Q: How does a small protein grip a surface made of exposed backbone, small side chains and scattered positive charges? That is the problem posed by this site on a bacterial protein containing the RNA polymerase alpha subunit C-terminal domain.

The target is: MATSKKTLRICNKGHKYYKSTDCPTCPTCEQELEPESGFLSTLSAPARRALENNGITTVQQLSQYSEADILAYHGMGPGSLPKLRAALQTNGLAFKPQSIDKQK

The starting 65-residue minibinder is: PSMLDRLIARLVDRAIPKYPNDSDAAENEAFRRAKRLSGASDRMIKRRLDRIFDRKWDEWWARNS

Folding the sequences together gives this model.
């Protein structure tokens, strides 16, 4: 490792990076790879997959749903919501209003 | 599998039944414990969790649904 020269690599998206022998992924892609917006990377893989499978990859799209809508997805629970709320708030957005108090 | 992979797999197996409806809560517990016990970087642990947790979550739910 210490004697390996760093090799300039170019990823599928054209990002340049240096790697030692066992880094298969571009660090720039991992930061910019918001599987569409970065907030998805903070989620567990099941929660990220649930949002992606339902077409939610941006905070703009996320803001079109209520918290109750999101919690209905498989793998989404109260532990997911603080991460999502933070992403929305950072971007000046919020979840749609919940109407659960009106229903019994 | 690596020592880190084996550690993470055990921690995930313990965490999922505690939070069967909250994958982030389960993953967060496994992440926190793996970081404390291994000292590995957040990125190394998260990469392994993305693979290992995702698989074990689906397996657990296949058994329990």
């Amino acid at each position: 490792m210490a004697t390996s020269k760093k090799t300039l690599r170019i990823c599928n998206k054209g990002h340049k990076y240096y790697k030692s022998t066992d880094c298969p992924t571009c660090p720039t892609c991992e930061q910019e790879l918001e599987p569409e917006s970065g907030f998805l990377s903070t989620l567990s893989a099941p929660a990220r997959r649930a949002l992606e499978n339902n077409g939610i990859t941006t905070v703009q799209q996320l803001s079109q749903y209520s918290e109750a809508d999101i919690l209905a997805y498989h793998g989404m629970g109260p532990g997911s919501l603080p991460k999502l709320r933070a992403a929305l708030q950072t971007n000046g957005l919020a979840f749609k209003p919940q109407s659960i108090d009106k229903q019994k | 599998p690596s020592m880190l992979d084996r550690l993470i797999a055990r921690l995930v197996d313990r965490a999922i039944p505690k939070y069967p409806n909250d994958s982030d809560a389960a993953e967060n517990e496994a992440f926190r414990r793996a970081k404390r016990l291994s000292g590995a970087s957040d990125r190394m642990i998260k990469r392994r969790l993305d693979r290992i947790f995702d698989r074990k979550w689906d397996e657990w739910w296949a058994r329990n649904s």

A: It has to compensate for the water it displaces with hydrogen bonds, charge pairs and close packing. Initially, the binder's loop residue Asp22 and its second helix meet the target around Ser44 and Gly75 to Lys83. Its third helix faces target Ala45, Pro46, Arg48, Arg49 and His74. All structures and binding effects here are computed predictions, not measurements.

Q: With D24S, does the binder become less sticky toward the target?

A: Yes, it is predicted to be less sticky. Binder Asp24, in the second helix, hydrogen-bonds to the target's Ser44 backbone and Ser80, and forms a salt bridge with its Lys83. Serine reaches only Ser80, so lost length and charge probably both matter.

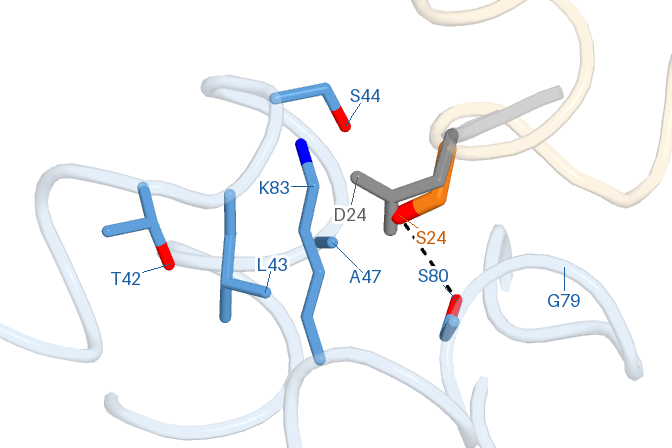
D24S, with the old side chain gray, the new one orange, and target residues including Ser44, Ser80 and Lys83 blue. The close-ups each come from a single predicted structure, whose polar contacts are dashed; only those that persist from model to model count as bonds in the text.

Q: Following W57N, how does the binder compare with the working design, still the starting sequence?

A: It is predicted to bind far worse. Binder Trp57, in the third helix, covers target Pro46, His74 and Gly75 and hydrogen-bonds to His74. The candidate has no reliable placement, perhaps because asparagine cannot replace that broad ring.

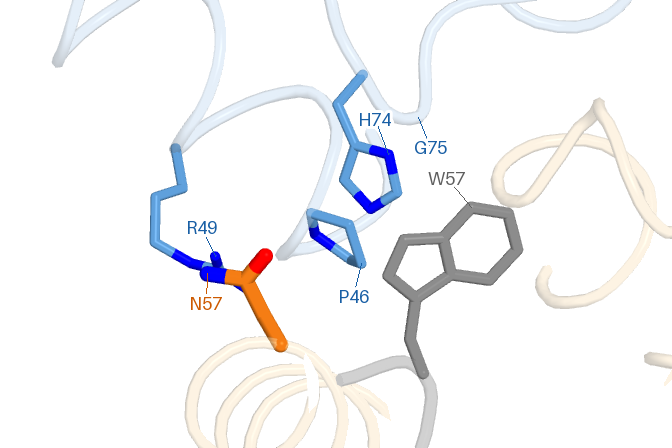
W57N laid onto the earlier design's pose, beside target Pro46, His74 and Gly75.

Q: Were the binder to carry S23N+W57Y, how would it fare?

A: Far worse, by prediction. Binder Ser23 nestles against target Pro46 and Gly75, hydrogen-bonding to Ser44 and the Gly75 backbone. This candidate enlarges that residue while shrinking the binder's ring at 57. No trustworthy arrangement emerges, and the two effects cannot be separated.

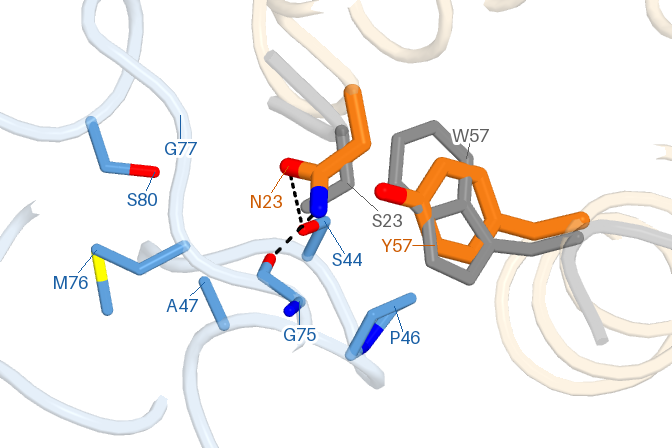
S23N+W57Y, with target Ser44, Pro46 and Gly75.

Q: Does the D24H candidate gain or lose affinity?

A: It loses a great deal of predicted affinity, and its position on the target is uncertain. Histidine is bulkier and usually neutral, plausibly a poor substitute for a carboxylate beside target Ser80 and Lys83.

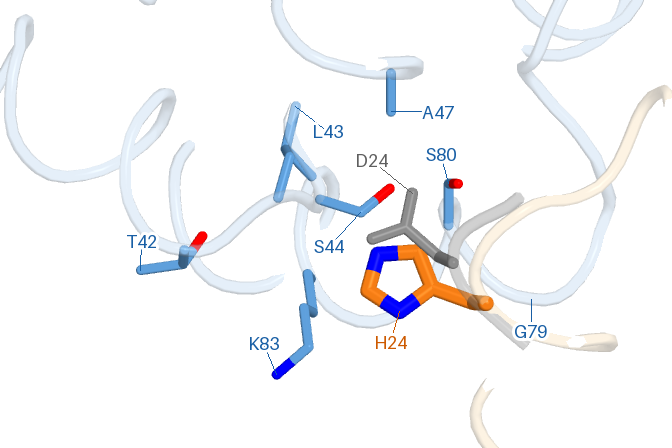
D24H, with target Ser44, Ser80 and Lys83.

Q: Does S23A make the binder less sticky?

A: No, it is modelled as about equally sticky, and serine stays. Alanine gives up the hydroxyl's hydrogen bonds but retains the packing against target Pro46 and Gly75 and the backbone-to-backbone bond with Gly75. Smallness may matter more here than the hydroxyl.

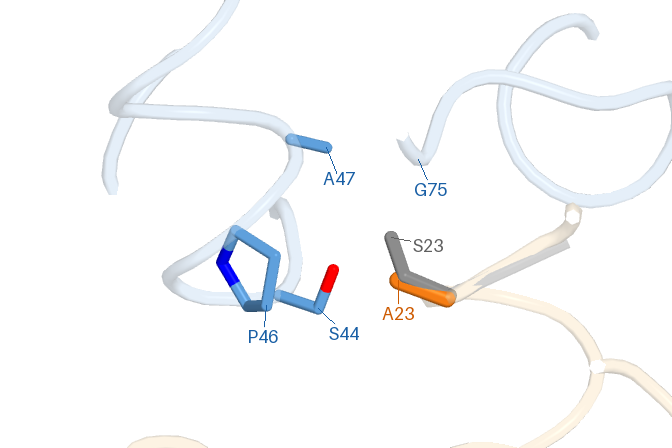
S23A, with target Ser44, Pro46 and Gly75.

Q: How does binding compare after R43H?

A: It is predicted to be comparable, and the replacement is not kept. Neither side chain at this third-helix position touches the target steadily. Binder Lys46 loses both a hydrogen bond to the target's Leu43 backbone and an unfavorable closeness to its Arg48, which may offset each other.

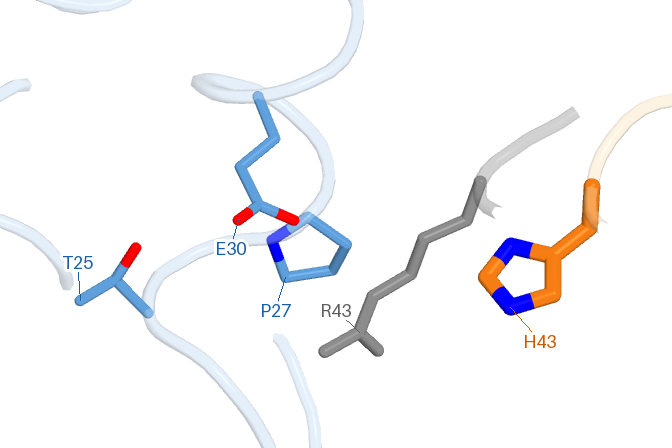
R43H, with target Thr25, Pro27 and Glu30.

Q: How would the binder fare with D54L?

A: It is expected to fare better, and this becomes the working design. Binder Asp54, in the third helix, touches target Ala45 and forms a salt bridge with Arg49. Leucine instead packs against Ala45, Pro46 and Arg49. Covering this patch, which offers nonpolar carbon despite its charge, seems worth more than the ion pair.

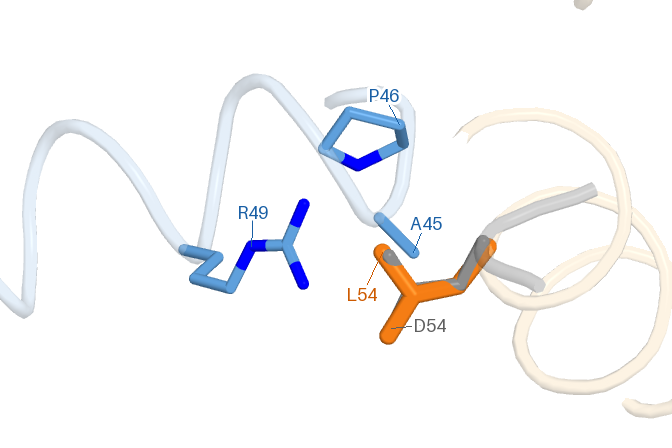
D54L, with target Ala45, Pro46 and Arg49.

Q: On this new background, does D24H gain or lose affinity?

A: Predicted affinity again falls sharply. Histidine keeps the bond to the target's Ser44 backbone, but loses the Ser80 hydrogen bond and Lys83 salt bridge. Binder Asp22 also loses its packing and binder Ser23 its backbone-to-backbone bond with target Gly75, suggesting that the ring displaces its neighbors.

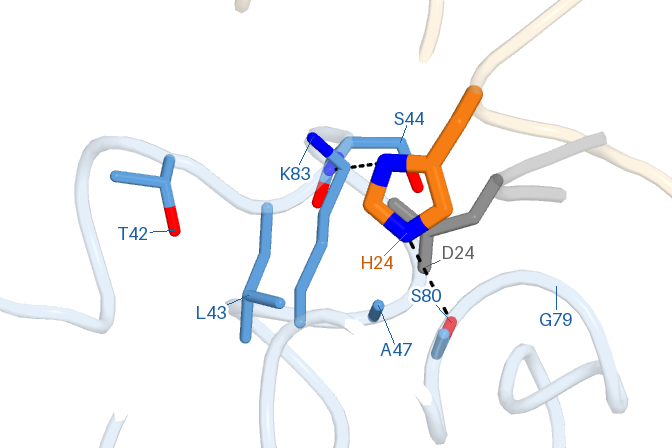
D24H, with target Leu43, Ser44, Ser80 and Lys83.

Q: Is the binder less sticky with N28D+L54I?

A: No, it is predicted to be stickier, and both replacements enter the working design. At binder position 28, in the second helix, a hydrogen bond to target Lys83 becomes a salt bridge. Isoleucine covers the same patch as leucine, and binder Glu27 gains a hydrogen bond to the target's Ala45 backbone. The charge pairing may help, but neither replacement is assessed alone.

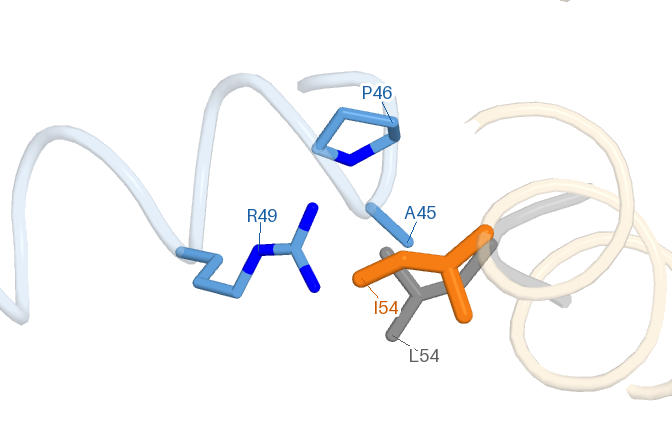
L54I, with target Ala45, Pro46 and Arg49.

Q: Following E27W+I54D, how does binding compare?

A: It is computed to be far worse. Tryptophan at binder position 27, in the second helix, still touches target Ser44 but loses glutamate's bond to the Ala45 backbone. Binder Asp54 regains its salt bridge with target Arg49 at the expense of broader packing. Aspartate's earlier showing against leucine suggests it contributes, though each replacement's share is unknown.

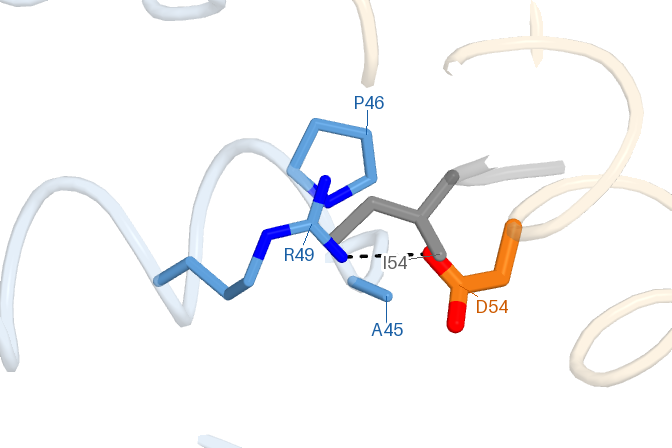
I54D, with target Ala45, Pro46 and Arg49.

Q: Were the binder to carry D24E, how would it do?

A: Far worse, according to the prediction. Glutamate preserves the bonds to target Ser44, Ser80 and Lys83. However, binder Asp22 loses its hold on target Gly77 and Gly79, and the backbone of binder Ser23 loses its bond to target Gly75. The extra methylene apparently satisfies the same partners by pushing the adjoining segment out of place.

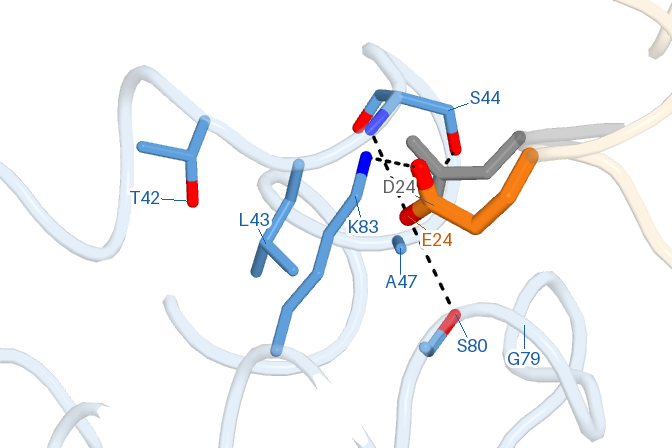
D24E, with the old binder laid onto the new pose, beside target Ser44, Ser80 and Lys83.

Q: Does N21S+E27L gain or lose affinity?

A: It loses predicted affinity. Binder loop position 21 only grazes the target around Met76 and Gly77 with either side chain. Binder Leu27 still rests on target Ser44 but cannot make glutamate's bond to the Ala45 backbone. That is a possible cause, although the pairing leaves it unproven.

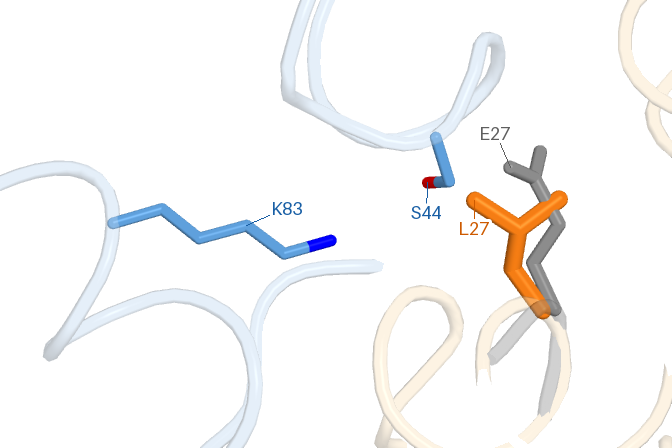
E27L, with the old binder laid onto the new pose, beside target Ser44 and Lys83.

Q: With F53Y, does the binder become less sticky?

A: Yes, much less sticky in the prediction. Binder Phe53, in the third helix, lies against target Pro46. Tyrosine also reaches target Ser44, but binder Ser23 loses packing and a backbone bond with target Gly75, and binder Glu27 its bond to target Ala45. The added hydroxyl may crowd the interface.

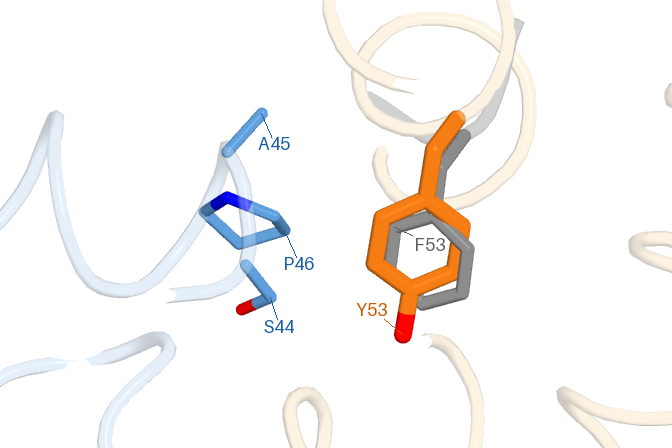
F53Y, with target Ser44, Ala45 and Pro46.

Q: How does S23L compare with the working design?

A: It is predicted to bind far worse, with no dependable bound arrangement. Serine sits close against target Pro46 and Gly75, and leucine probably lacks room there, which agrees with the tolerance for alanine.

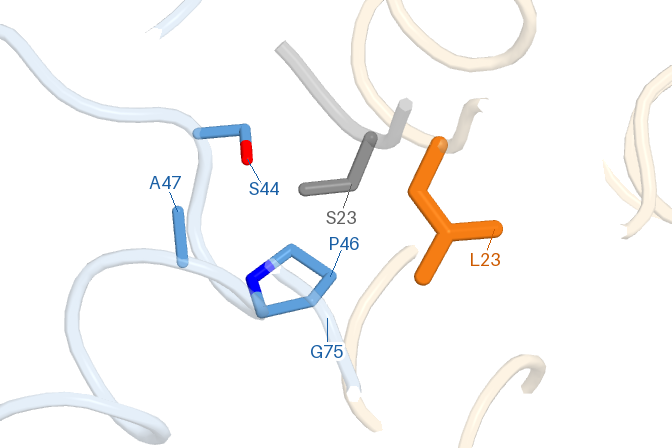
S23L, with target Ser44, Pro46 and Gly75.

Q: How would a binder carrying F53L fare?

A: It is expected to fare better, and it becomes the working design. Leucine keeps the contact with target Pro46. Binder Glu27 trades its bond to target Ala45 for a salt bridge with Lys83, while binder Trp57 loses its packing against target His74. A smaller nonpolar side chain may let the helices settle more favorably.

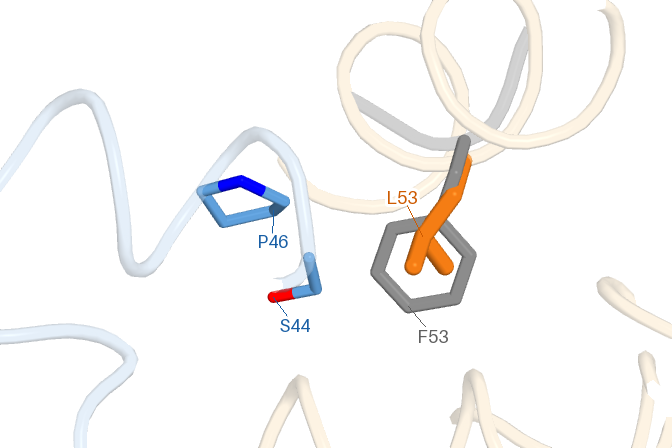
F53L, with target Ser44 and Pro46.

Q: Does D22I gain or lose affinity?

A: It suffers a large predicted loss. Binder Asp22 lies along target Gly77 and Pro78 and hydrogen-bonds to the Gly79 backbone. Isoleucine's side chain cannot make such a bond, a plausible cause, though the candidate's placement is too uncertain to show new contacts.

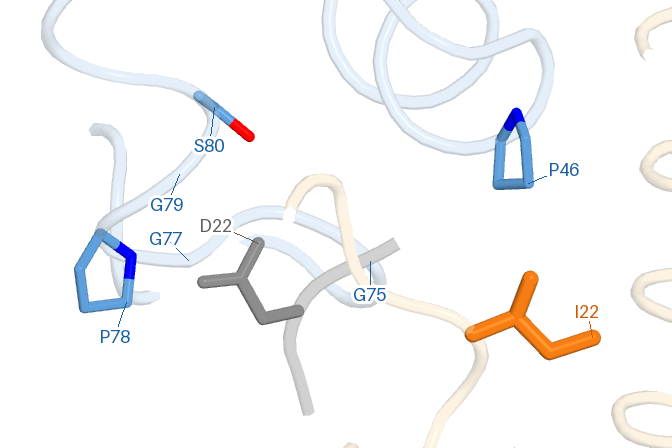
D22I laid onto the earlier design's pose, beside target Gly77, Pro78 and Gly79.

Q: Does D24N+E27Y leave the binder less sticky?

A: Yes, it is modelled as far less sticky. Binder Asn24 still hydrogen-bonds to target Ser44 and Ser80, and binder Tyr27 still touches Ser44, but both positions lose their salt bridges to target Lys83. This points to the value of negative charge without isolating either replacement.

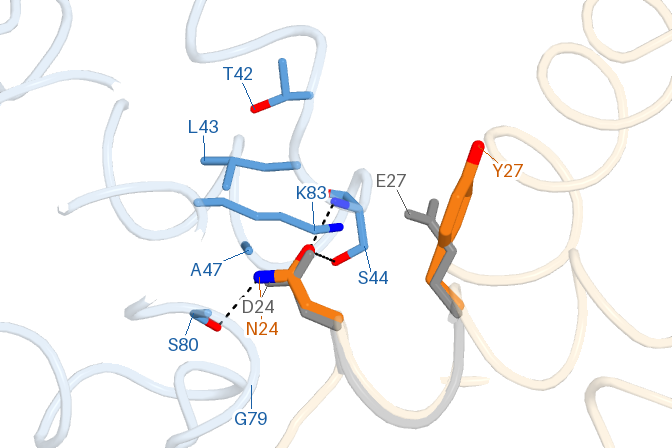
D24N+E27Y, with target Ser44, Ser80 and Lys83.

Q: Following L53R, how does binding compare?

A: It is predicted to be far worse, and no convincing complex emerges. Where leucine rests on target Pro46, arginine brings length and a positive charge, probably unwelcome on a nonpolar ring in an already basic region.

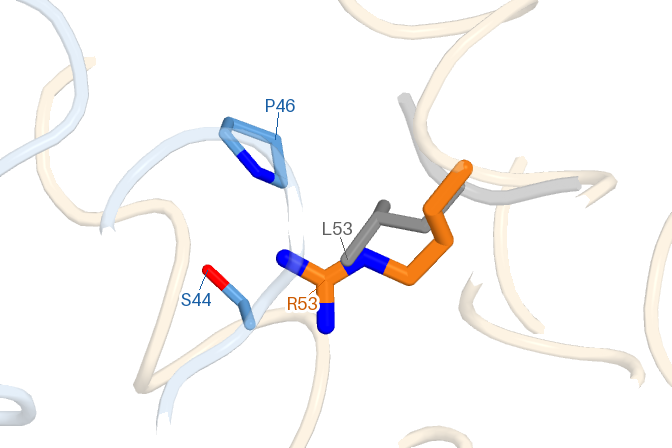
L53R laid onto the earlier design's pose, beside target Ser44 and Pro46.

Q: Were the binder to carry D13E, how would it fare?

A: It is expected to be on par with the working design, which stays unchanged. Position 13 is in the binder's first helix, where neither acid makes lasting contact with the target.

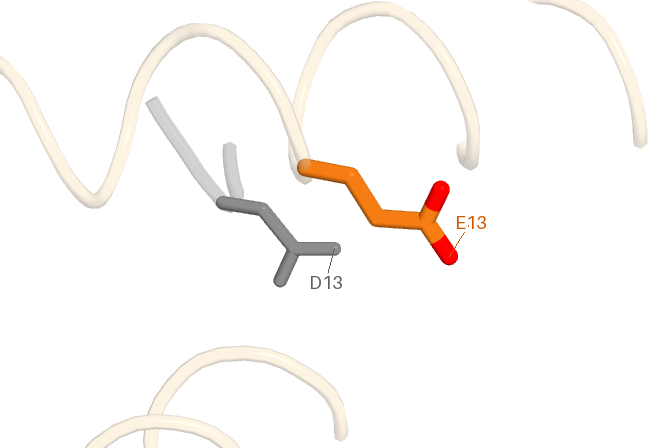
D13E, with no target residue close enough to be drawn.

Q: Which design comes out best overall?

A: The one carrying N28D+F53L+D54I, which has a confidently modelled interface and is predicted to bind far better than the start.

Its sequence is: PSMLDRLIARLVDRAIPKYPNDSDAAEDEAFRRAKRLSGASDRMIKRRLDRILIRKWDEWWARNS

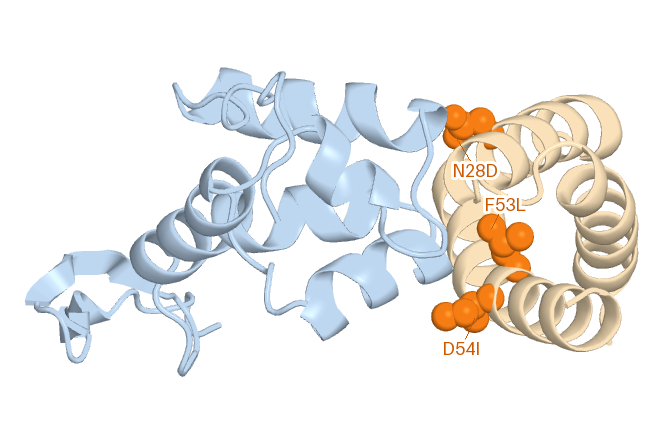
The whole final complex, with the target pale blue, the binder pale orange, and the side chains changed by N28D+F53L+D54I as orange spheres.

Q: What, then, does this target want from a binder?

A: The predictions favor a closely fitted polar segment beside a nonpolar patch. In the polar segment, binder Asp22 meets the target's Gly79 backbone, and a small residue at 23, serine or alanine, lets the binder's backbone reach target Gly75. Binder Asp24 links target Ser44, Ser80 and Lys83, where both its length and its charge appear to matter. Binder Glu27 and Asp28 also pair with that lysine, although their individual worth is not isolated.

On the binder's third helix, the predictions favor leucine at 53, isoleucine or leucine at 54 and tryptophan at 57, all gathered around target Pro46. Binder Asp50 and Asp58 pair with target Arg48 and Arg49, and binder Trp61 rests on target His74, but no candidate probes their importance.

The predictions argue against bulk at binder position 23, replacing the aspartates at 22 and 24, a large polar or charged group at 53, and a small polar residue at 57. They also caution against pairing every charge: acids suit the surroundings of target Lys83, yet binder position 54 does better with nonpolar packing than with a salt bridge.